The target is the bacterial ribonuclease VapC22: MSEQFLVTDTHPLIYFFCNNQSRLSTKARRAFTAATETMTTVIYVPTPVIWEVAMLVEDKQITISEPFSDWIDELFQYKAIVPASFEVDTVKNYYGLNYHNDPFDRAIVATALQLDLPLISNDGKMHEHKPCKLFWD

The starting binder is a nanobody of 119 residues: QVKLQESGGGLVQPGGSLRLSCASSVPISSFLSMGWYRQAPGKQRELVAGINSRGDPFYADSVKGRFTISRDDAKNTVFLQMNSLTTEDTAVYYCNALSIEGGRGYDYWGQGTQVTVSS

Here is the predicted structure of the unmutated complex.
């Protein structure tokens, strides 16, 4: 059954939009396609995900052909790709997460918990500890 | 408050046709997409067909070529023309709409209409 509302982790977003879709599971790739082509799925992008993309571009871990600000503007031209702000209430969910010390991973999980939605992620620690609902296989 | 109302379900023989309608209490141009899901007894609800805000239709593989979705913005209604029906098409058919309002996604569902295909 396809999900109509999902949250994305950093790497699945990069795999889909930066020409590395073979790294996505079939289920994750179909979700991004549903959001971008058919608009039958809404995918939330936590602001910590955007922050992590910025760091990866600055550190040359990924390459994009346009300026970063333009890349972000183009991403959000897809009507079913929606930013999810990191807010005070998100920090309340963040505080209780003790499975990992990485602040980006915790902030992304906290966003998924606040929205009560599955997180698109293949992260090993997330799948081991299951701090939120996960969407991959 | 958004309300979706399905009509047009019923009993038909294999090879027959039905046309489902979904009337919306609000302009359908306000939705990101509208469409039809179905659920047979003991099965999960599955996407059948839909139409997005650009007017692009999409279909599940199992119905492609047999079903046609269309929209009439003036009537706030989406239609599903179902041809060449088989017993595998027997299910409750639900109208669905998605929207983005104030940066948040919402889904709306009708109550469903029964389609039964039997000899």
């Amino acid at each position: 059954m396809s999900e109509q509302f999902l949250v994305t982790d950093t790497h699945p977003l990069i795999y889909f939009f930066c020409n590395n879709q073979s790294r996505l599971s079939t289920k994750a790739r179909r979700a991004f396609t549903a959001a971008t082509e058919t608009m039958t799925t809404v995918i939330y992008v936590p602001t910590p995900v955007i922050w992590e993309v910025a760091m990866l571009v600055e550190d040359k871990q990924i390459t994009i052909s346009e300026p970063f600000s333009d890349w972000i503007d183009e991403l959000f031209q897809y009507k079913a790709i929606v930013p999810a702000s990191f807010e005070v209430d998100t920090v309340k969910n963040y505080y209780g997460l003790n499975y990992h010390n990485d602040p980006f991973d915790r902030a992304i999980v906290a966003t998924a918990l606040q929205l009560d939605l599955p997180l698109i992620s293949n992260d090993g620690k997330m799948h081991e500890h299951k701090p939120c609902k996960l969407f991959w296989d | 408050q958004v309300k979706l109302q399905e009509s047009g379900g019923g009993l038909v023989q294999p090879g027959g046709s039905l046309r489902l309608s979904c009337a919306s209490s609000v302009p359908i141009s306000s939705f990101l997409s509208m469409g039809w899901y179905r659920q047979a007894p003991g099965k999960q609800r599955e996407l059948v067909a839909g139409i997005n805000s650009r007017g692009d239709p999409f279909y599940a593989d199992s119905v492609k070529g047999r079903f046609t979705i269309s929209r009439d913005d003036a009537k706030n209604t989406v239609f599903l023309q179902m041809n060449s029906l088989t017993t595998e098409d027997t299910a409750v058919y639900y109208c669905n709409a998605l929207s983005i309002e104030g940066g948040r996604g919402y889904d709306y569902w009708g109550q469903g209409t029964q389609v039964t295909v039997s000899s």

The site comprises the target's N-terminal M1, Q4 and F5, a helix end and loop running from E37 to T40, the strand residues V42, Y44 and V82, and a loop bearing K79 and A80. Binder CDR1 and CDR2 gather around target M39, while CDR3 covers target F5 and the neighbouring strands. Numbering is sequential along each chain and follows no antibody scheme. All structures and binding effects described here are computed predictions, not experimental observations. Each trial mutates the best binder so far, called the parent.

The first trial, R54I/D107Q, ranks far lower than the starting design. In CDR2, isoleucine cannot replace the hydrogen bond from R54 to the backbone of target E37, and it only grazes target M39. In CDR3, Q107 stays against target F5 and adds a hydrogen bond to target Q4, while binder I100 leaves target V82. The losses may outweigh the new bond, but the two mutations cannot be separated.

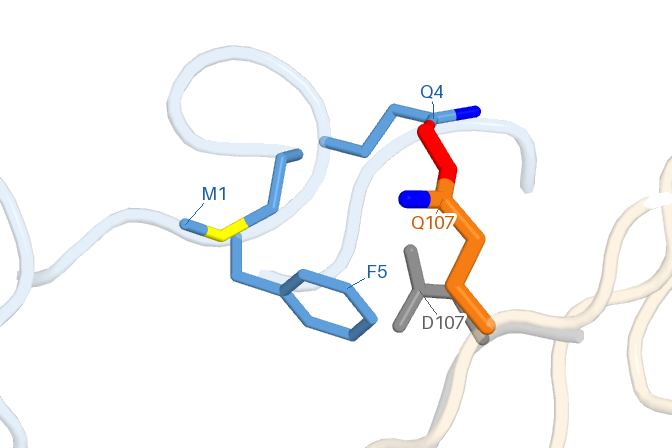
D107Q beside target M1, Q4 and F5, with the old side chain in gray, the new one in orange and target residues in blue. The close-ups each come from a single predicted structure, whose polar contacts are dashed; the text goes by what most predictions agree on, which may be fewer bonds.

With S33A/G105H, the modelled interface deteriorates sharply. H105 keeps the glycine's backbone hydrogen bond to target Y44, adds another, and lies against target F5 and Y44. The pose shifts, however: CDR1 residue 33 moves from target M39 to M1, and binder Y37 and N52 lose their bonds to target Q4 and E37, respectively. The local gains apparently do not compensate for this rearrangement.

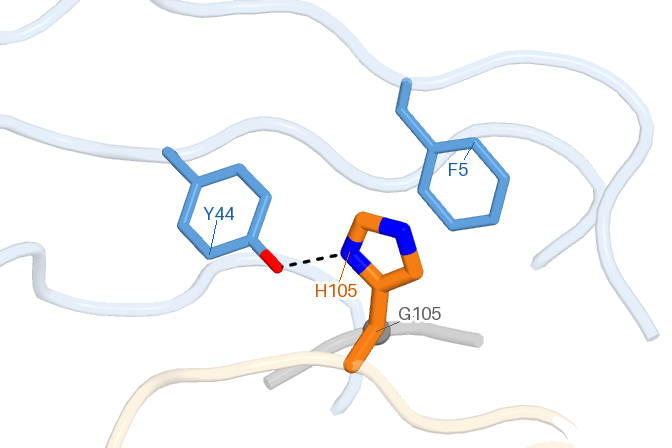
G105H with target F5 and Y44.

The single CDR3 mutation L98I is superior by the score and gives a new parent. Leucine rests on target F5 and T40, whereas isoleucine rests on target Q4. The two are equal in size and similarly hydrophobic, so branching closer to the backbone may fit this position better, although the contacts alone do not explain the gain.

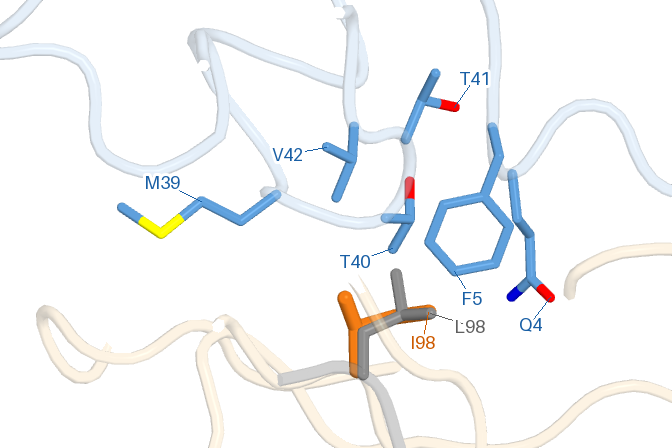
L98I among target Q4, F5, T40 and V42.

R54Y/D107T ranks higher than that parent, and both mutations are carried forward. Y54 gives up the arginine's bond to the target E37 backbone but remains against target M39. T107 keeps contact with target F5 and hydrogen-bonds to target Q4. In addition, binder S53 bonds to target K79 and binder I98 reaches target T40. Since Q107 makes similar contacts in the first trial, better coverage of target M39 by tyrosine than by isoleucine is a plausible difference, though not an isolated one.

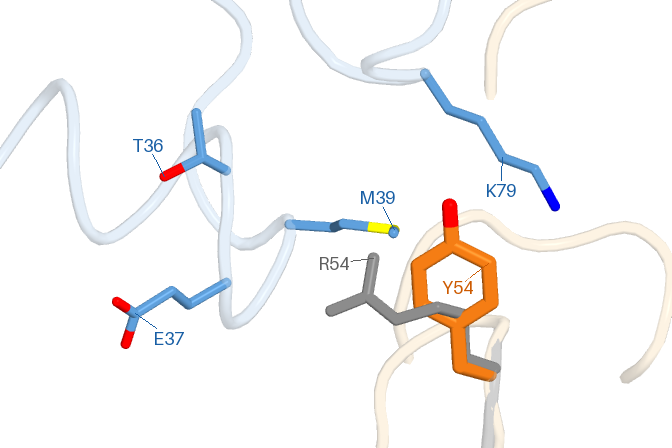
R54Y near target E37, M39 and K79.

The modelled interface improves with M34I/S53A, and this variant becomes the parent. Residue 34 of CDR1 has no persistent contact with the target in either form. In CDR2, A53 trades the serine's hydrogen bond to target K79 for packing against target M39 and K79. A methyl group may suit methionine and the aliphatic stem of lysine, but an indirect contribution from I34 is also possible.

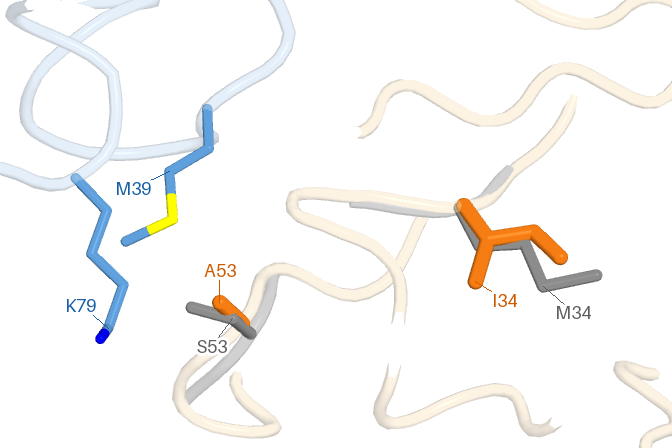
S53A and M34I, shown with target M39 and K79.

F58H/T107Y is markedly inferior by the score. F58 in CDR2 spans target T38 and T40, while the smaller, more polar histidine touches only T38. Y107 still meets target F5 but lacks the threonine's bond to target Q4. Each mutation thus removes an interaction, and either could account for the decline, which occurs despite a new contact between binder I98 and target F5.

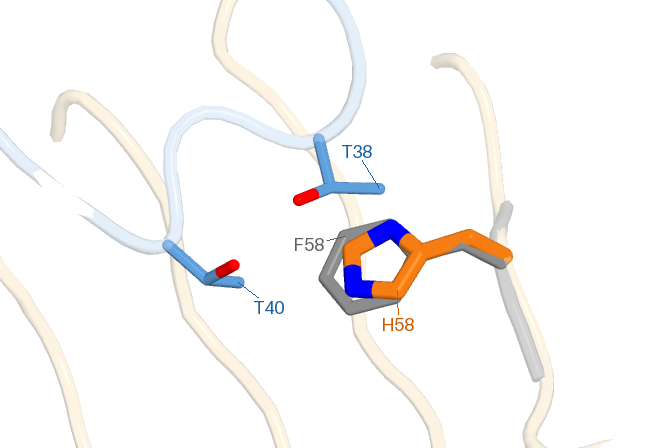
F58H beside target T38 and T40.

Y54N leaves the ranking essentially unchanged, so the parent keeps its tyrosine. The ring's packing against target M39 and K79 gives way to a hydrogen bond to K79, and binder A53 loses contact with both residues. A polar interaction seems able to offset the lost packing, which suggests that position 54 need not be aromatic.

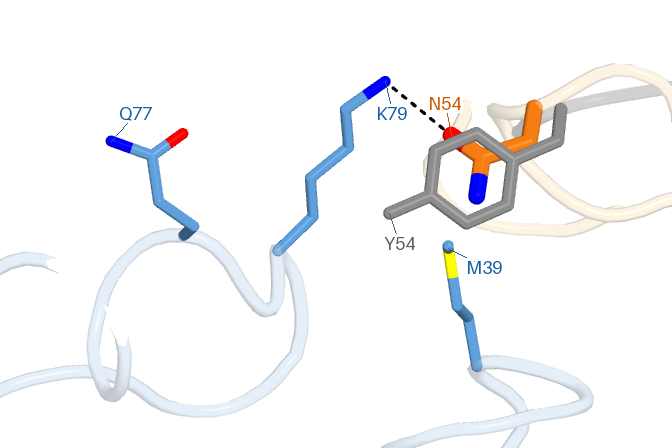
Y54N with target M39, Q77 and K79.

The CDR3 pair R104N/G105L ranks far lower. R104 only brushes target Y44 and L115, and N104 has no lasting contact. L105 gains hydrophobic contacts with target F5, V42 and Y44 but forfeits the backbone hydrogen bond to Y44, while binder A53 loses target K79. Glycine may permit a loop geometry that leucine disfavors, although the change at 104 could also matter.

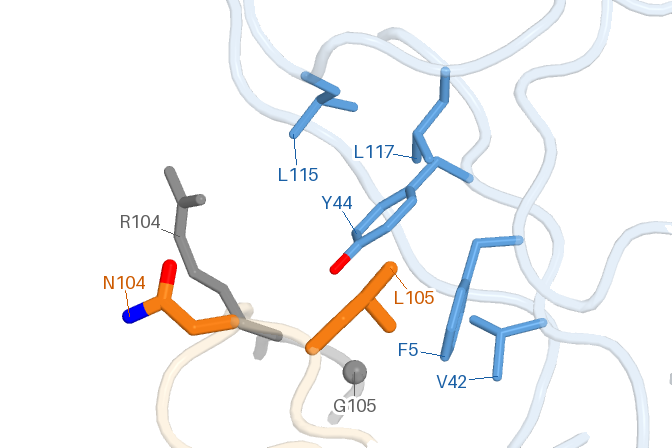
G105L and R104N near target F5, V42, Y44 and L115.

Under I98P, the modelled interface deteriorates. Isoleucine sits against target Q4 and T40, whereas proline makes only glancing contact with target M39 and T40. Binder A53 and Y54 also separate from target K79. The likely cause is the shorter reach of proline, perhaps compounded by its constrained backbone and missing amide hydrogen.

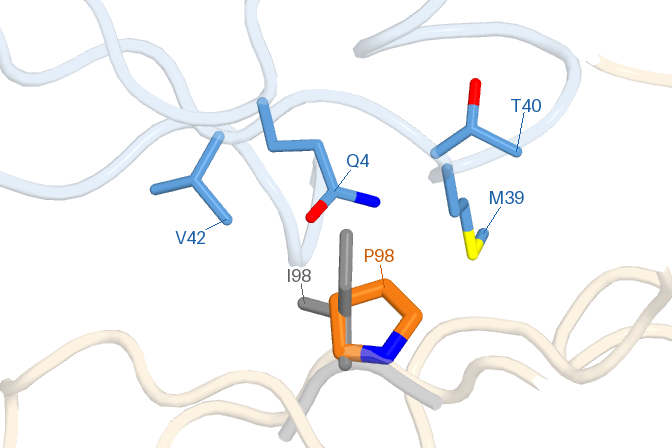
I98P among target Q4, M39, T40 and V42.

F58L/R104M is far inferior to the parent by the score. Like histidine, leucine at 58 retains target T38 and loses T40, and M104 remains marginal at target Y44. Binder S33 and A53 no longer pack against target M39, and binder Q44 loses its bond to target M1, though binder Y54 and I98 gain interactions. Hydrophobicity alone may be insufficient at 58 without the reach to cover both threonines.

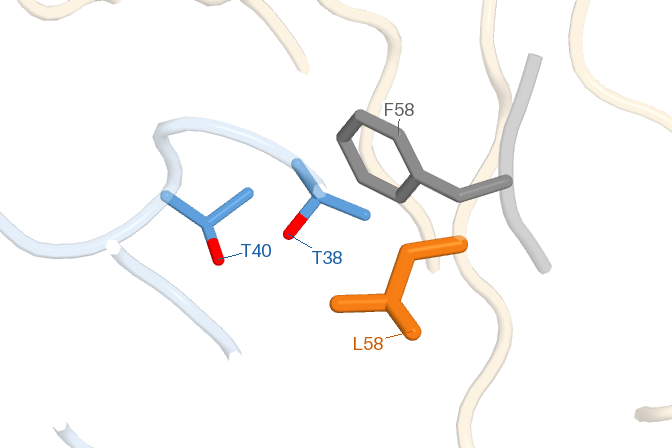
F58L beside target T38 and T40.

For I100L/G105R, the result is a much lower rank. L100 contacts target V42 just as isoleucine does. R105 extends over target F5, Y44 and L117 and bonds to the backbone of target L115, but its own backbone bond to Y44 is absent. Binder L32 also leaves target K79 and A80, and binder Q44 no longer bonds to target M1. Accommodating the pair appears to cost established contacts elsewhere.

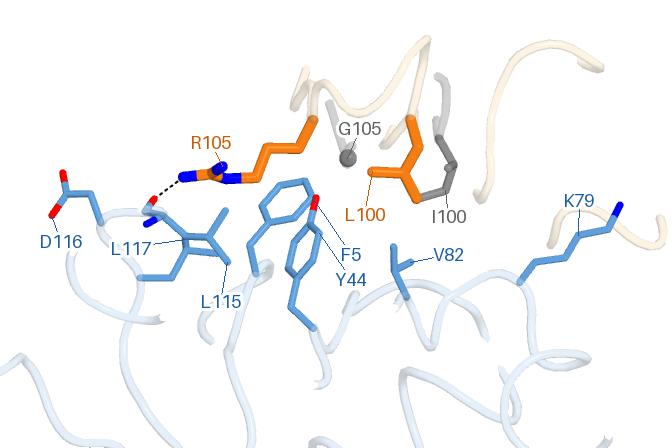
G105R and I100L with target F5, Y44, V82, L115 and L117.

I100V ranks about level with the parent and is not retained. Valine preserves the contact with target V42 and adds one with target V82. This hydrophobic strand surface seems to accept either β-branched side chain, and the additional contact brings no evident predicted benefit.

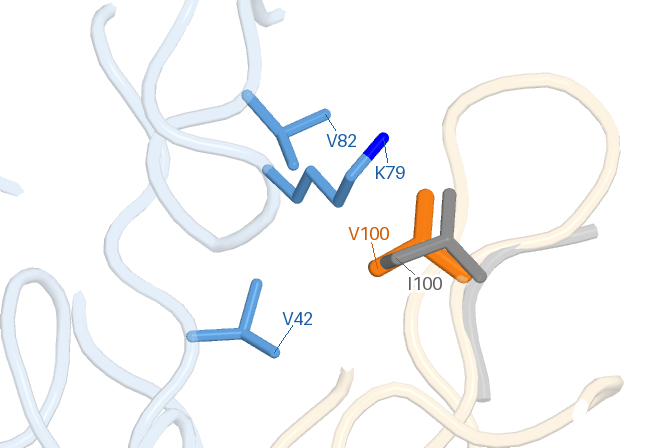
I100V near target V42, K79 and V82.

With I100F/G105E, the design ranks far below the parent. The variant cannot be placed reliably on the target, so what becomes of the contacts with target V42 and Y44 is unknown. A bulky ring at 100 or a charge beside the target's aromatic residues could be responsible, but both explanations are conjecture.

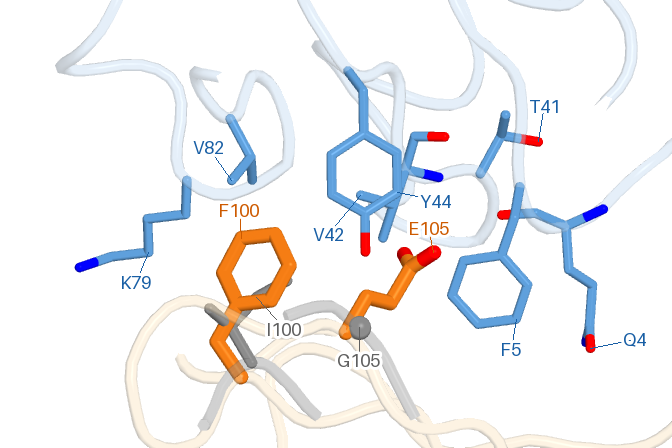
I100F and G105E, with the variant overlaid on the parent's pose, near target F5, V42, Y44 and V82.

N52K/N96R causes the modelled interface to deteriorate greatly. K52 in CDR2 retains the asparagine's bond to the target E37 backbone and its packing against target T38 and M39. R96 in CDR3 still bonds to target Q4 and adds a bond to the target T40 backbone. These local contacts do not explain the outcome. Elsewhere, despite some gains, binder Q44 loses its bond to target M1 and binder A53 loses target M39 and K79, so the longer, charged side chains may disturb the wider fit.

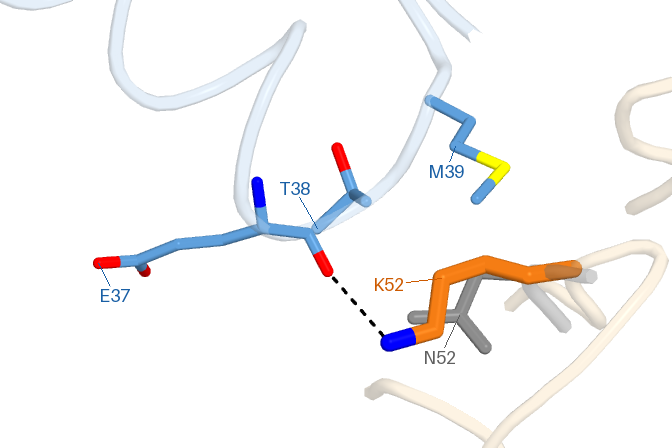
N52K beside target E37, T38 and M39.

F58Y/G103M is inferior by the score. Y58 covers target T38 and T40 as phenylalanine does. In CDR3, where G103 only skims target Y44 and V82, M103 forms a backbone bond to Y44 and reaches target A84 and S85. Other contacts also appear, but binder S33 loses its bond to the target M39 backbone, and binder L32 and A53 lose target A80 and K79, respectively. These losses may outweigh the gains, with neither mutation identifiable as the cause.

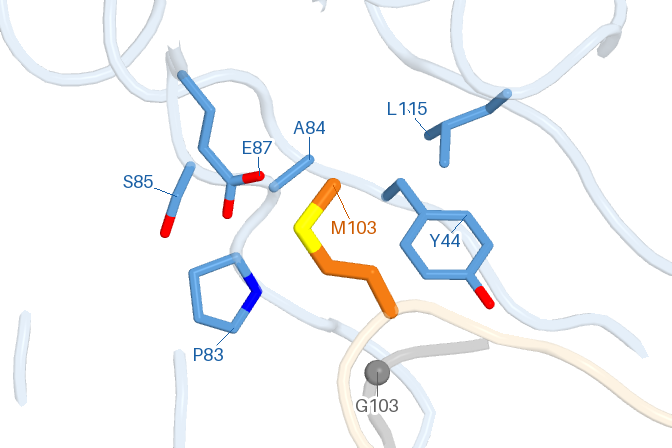
G103M, with the parent overlaid on the new pose, near target Y44, A84 and S85.

The best design overall carries M34I/S53A/R54Y/L98I/D107T, ranks far higher than the start and has a confidently predicted interface. Its sequence is: QVKLQESGGGLVQPGGSLRLSCASSVPISSFLSIGWYRQAPGKQRELVAGINAYGDPFYADSVKGRFTISRDDAKNTVFLQMNSLTTEDTAVYYCNAISIEGGRGYTYWGQGTQVTVSS

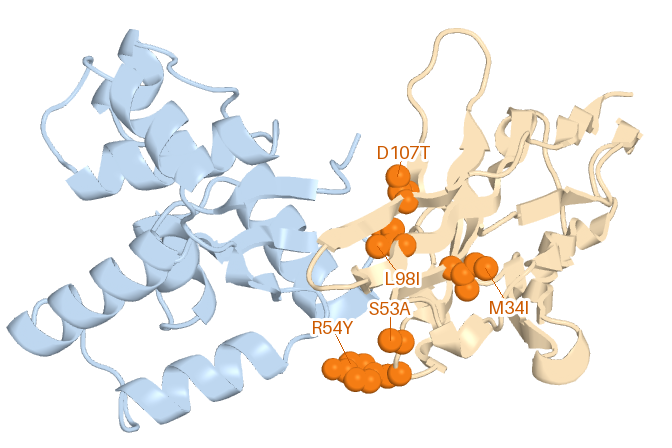
The final complex, with the target in pale blue, the binder in pale orange and side chains that differ from the start as orange spheres.

The predictions favor a binder that surrounds target M39 with L32, S33, N52, A53 and Y54, the serine and asparagine supplying hydrogen bonds to the target backbone. At binder position 54, an asparagine bonded to target K79 serves about as well as tyrosine. Position 58 appears best served by a phenylalanine spanning target T38 and T40. In CDR3, compact side chains are preferred: isoleucine at 98 against target Q4 and T40, isoleucine or valine at 100 against target V42, and the polar N96 and T107 bonded to target Q4. Binder G105 contributes a backbone bond to target Y44.

The predictions disfavor proline at binder position 98. With less certainty, because the mutations are paired, they also disfavor replacing G105, shortening residue 58 and placing long basic residues at 52 and 96. Larger side chains often add local contacts while established ones disappear elsewhere, so predicted binding is best served by changes that preserve the fit around target M39 and K79.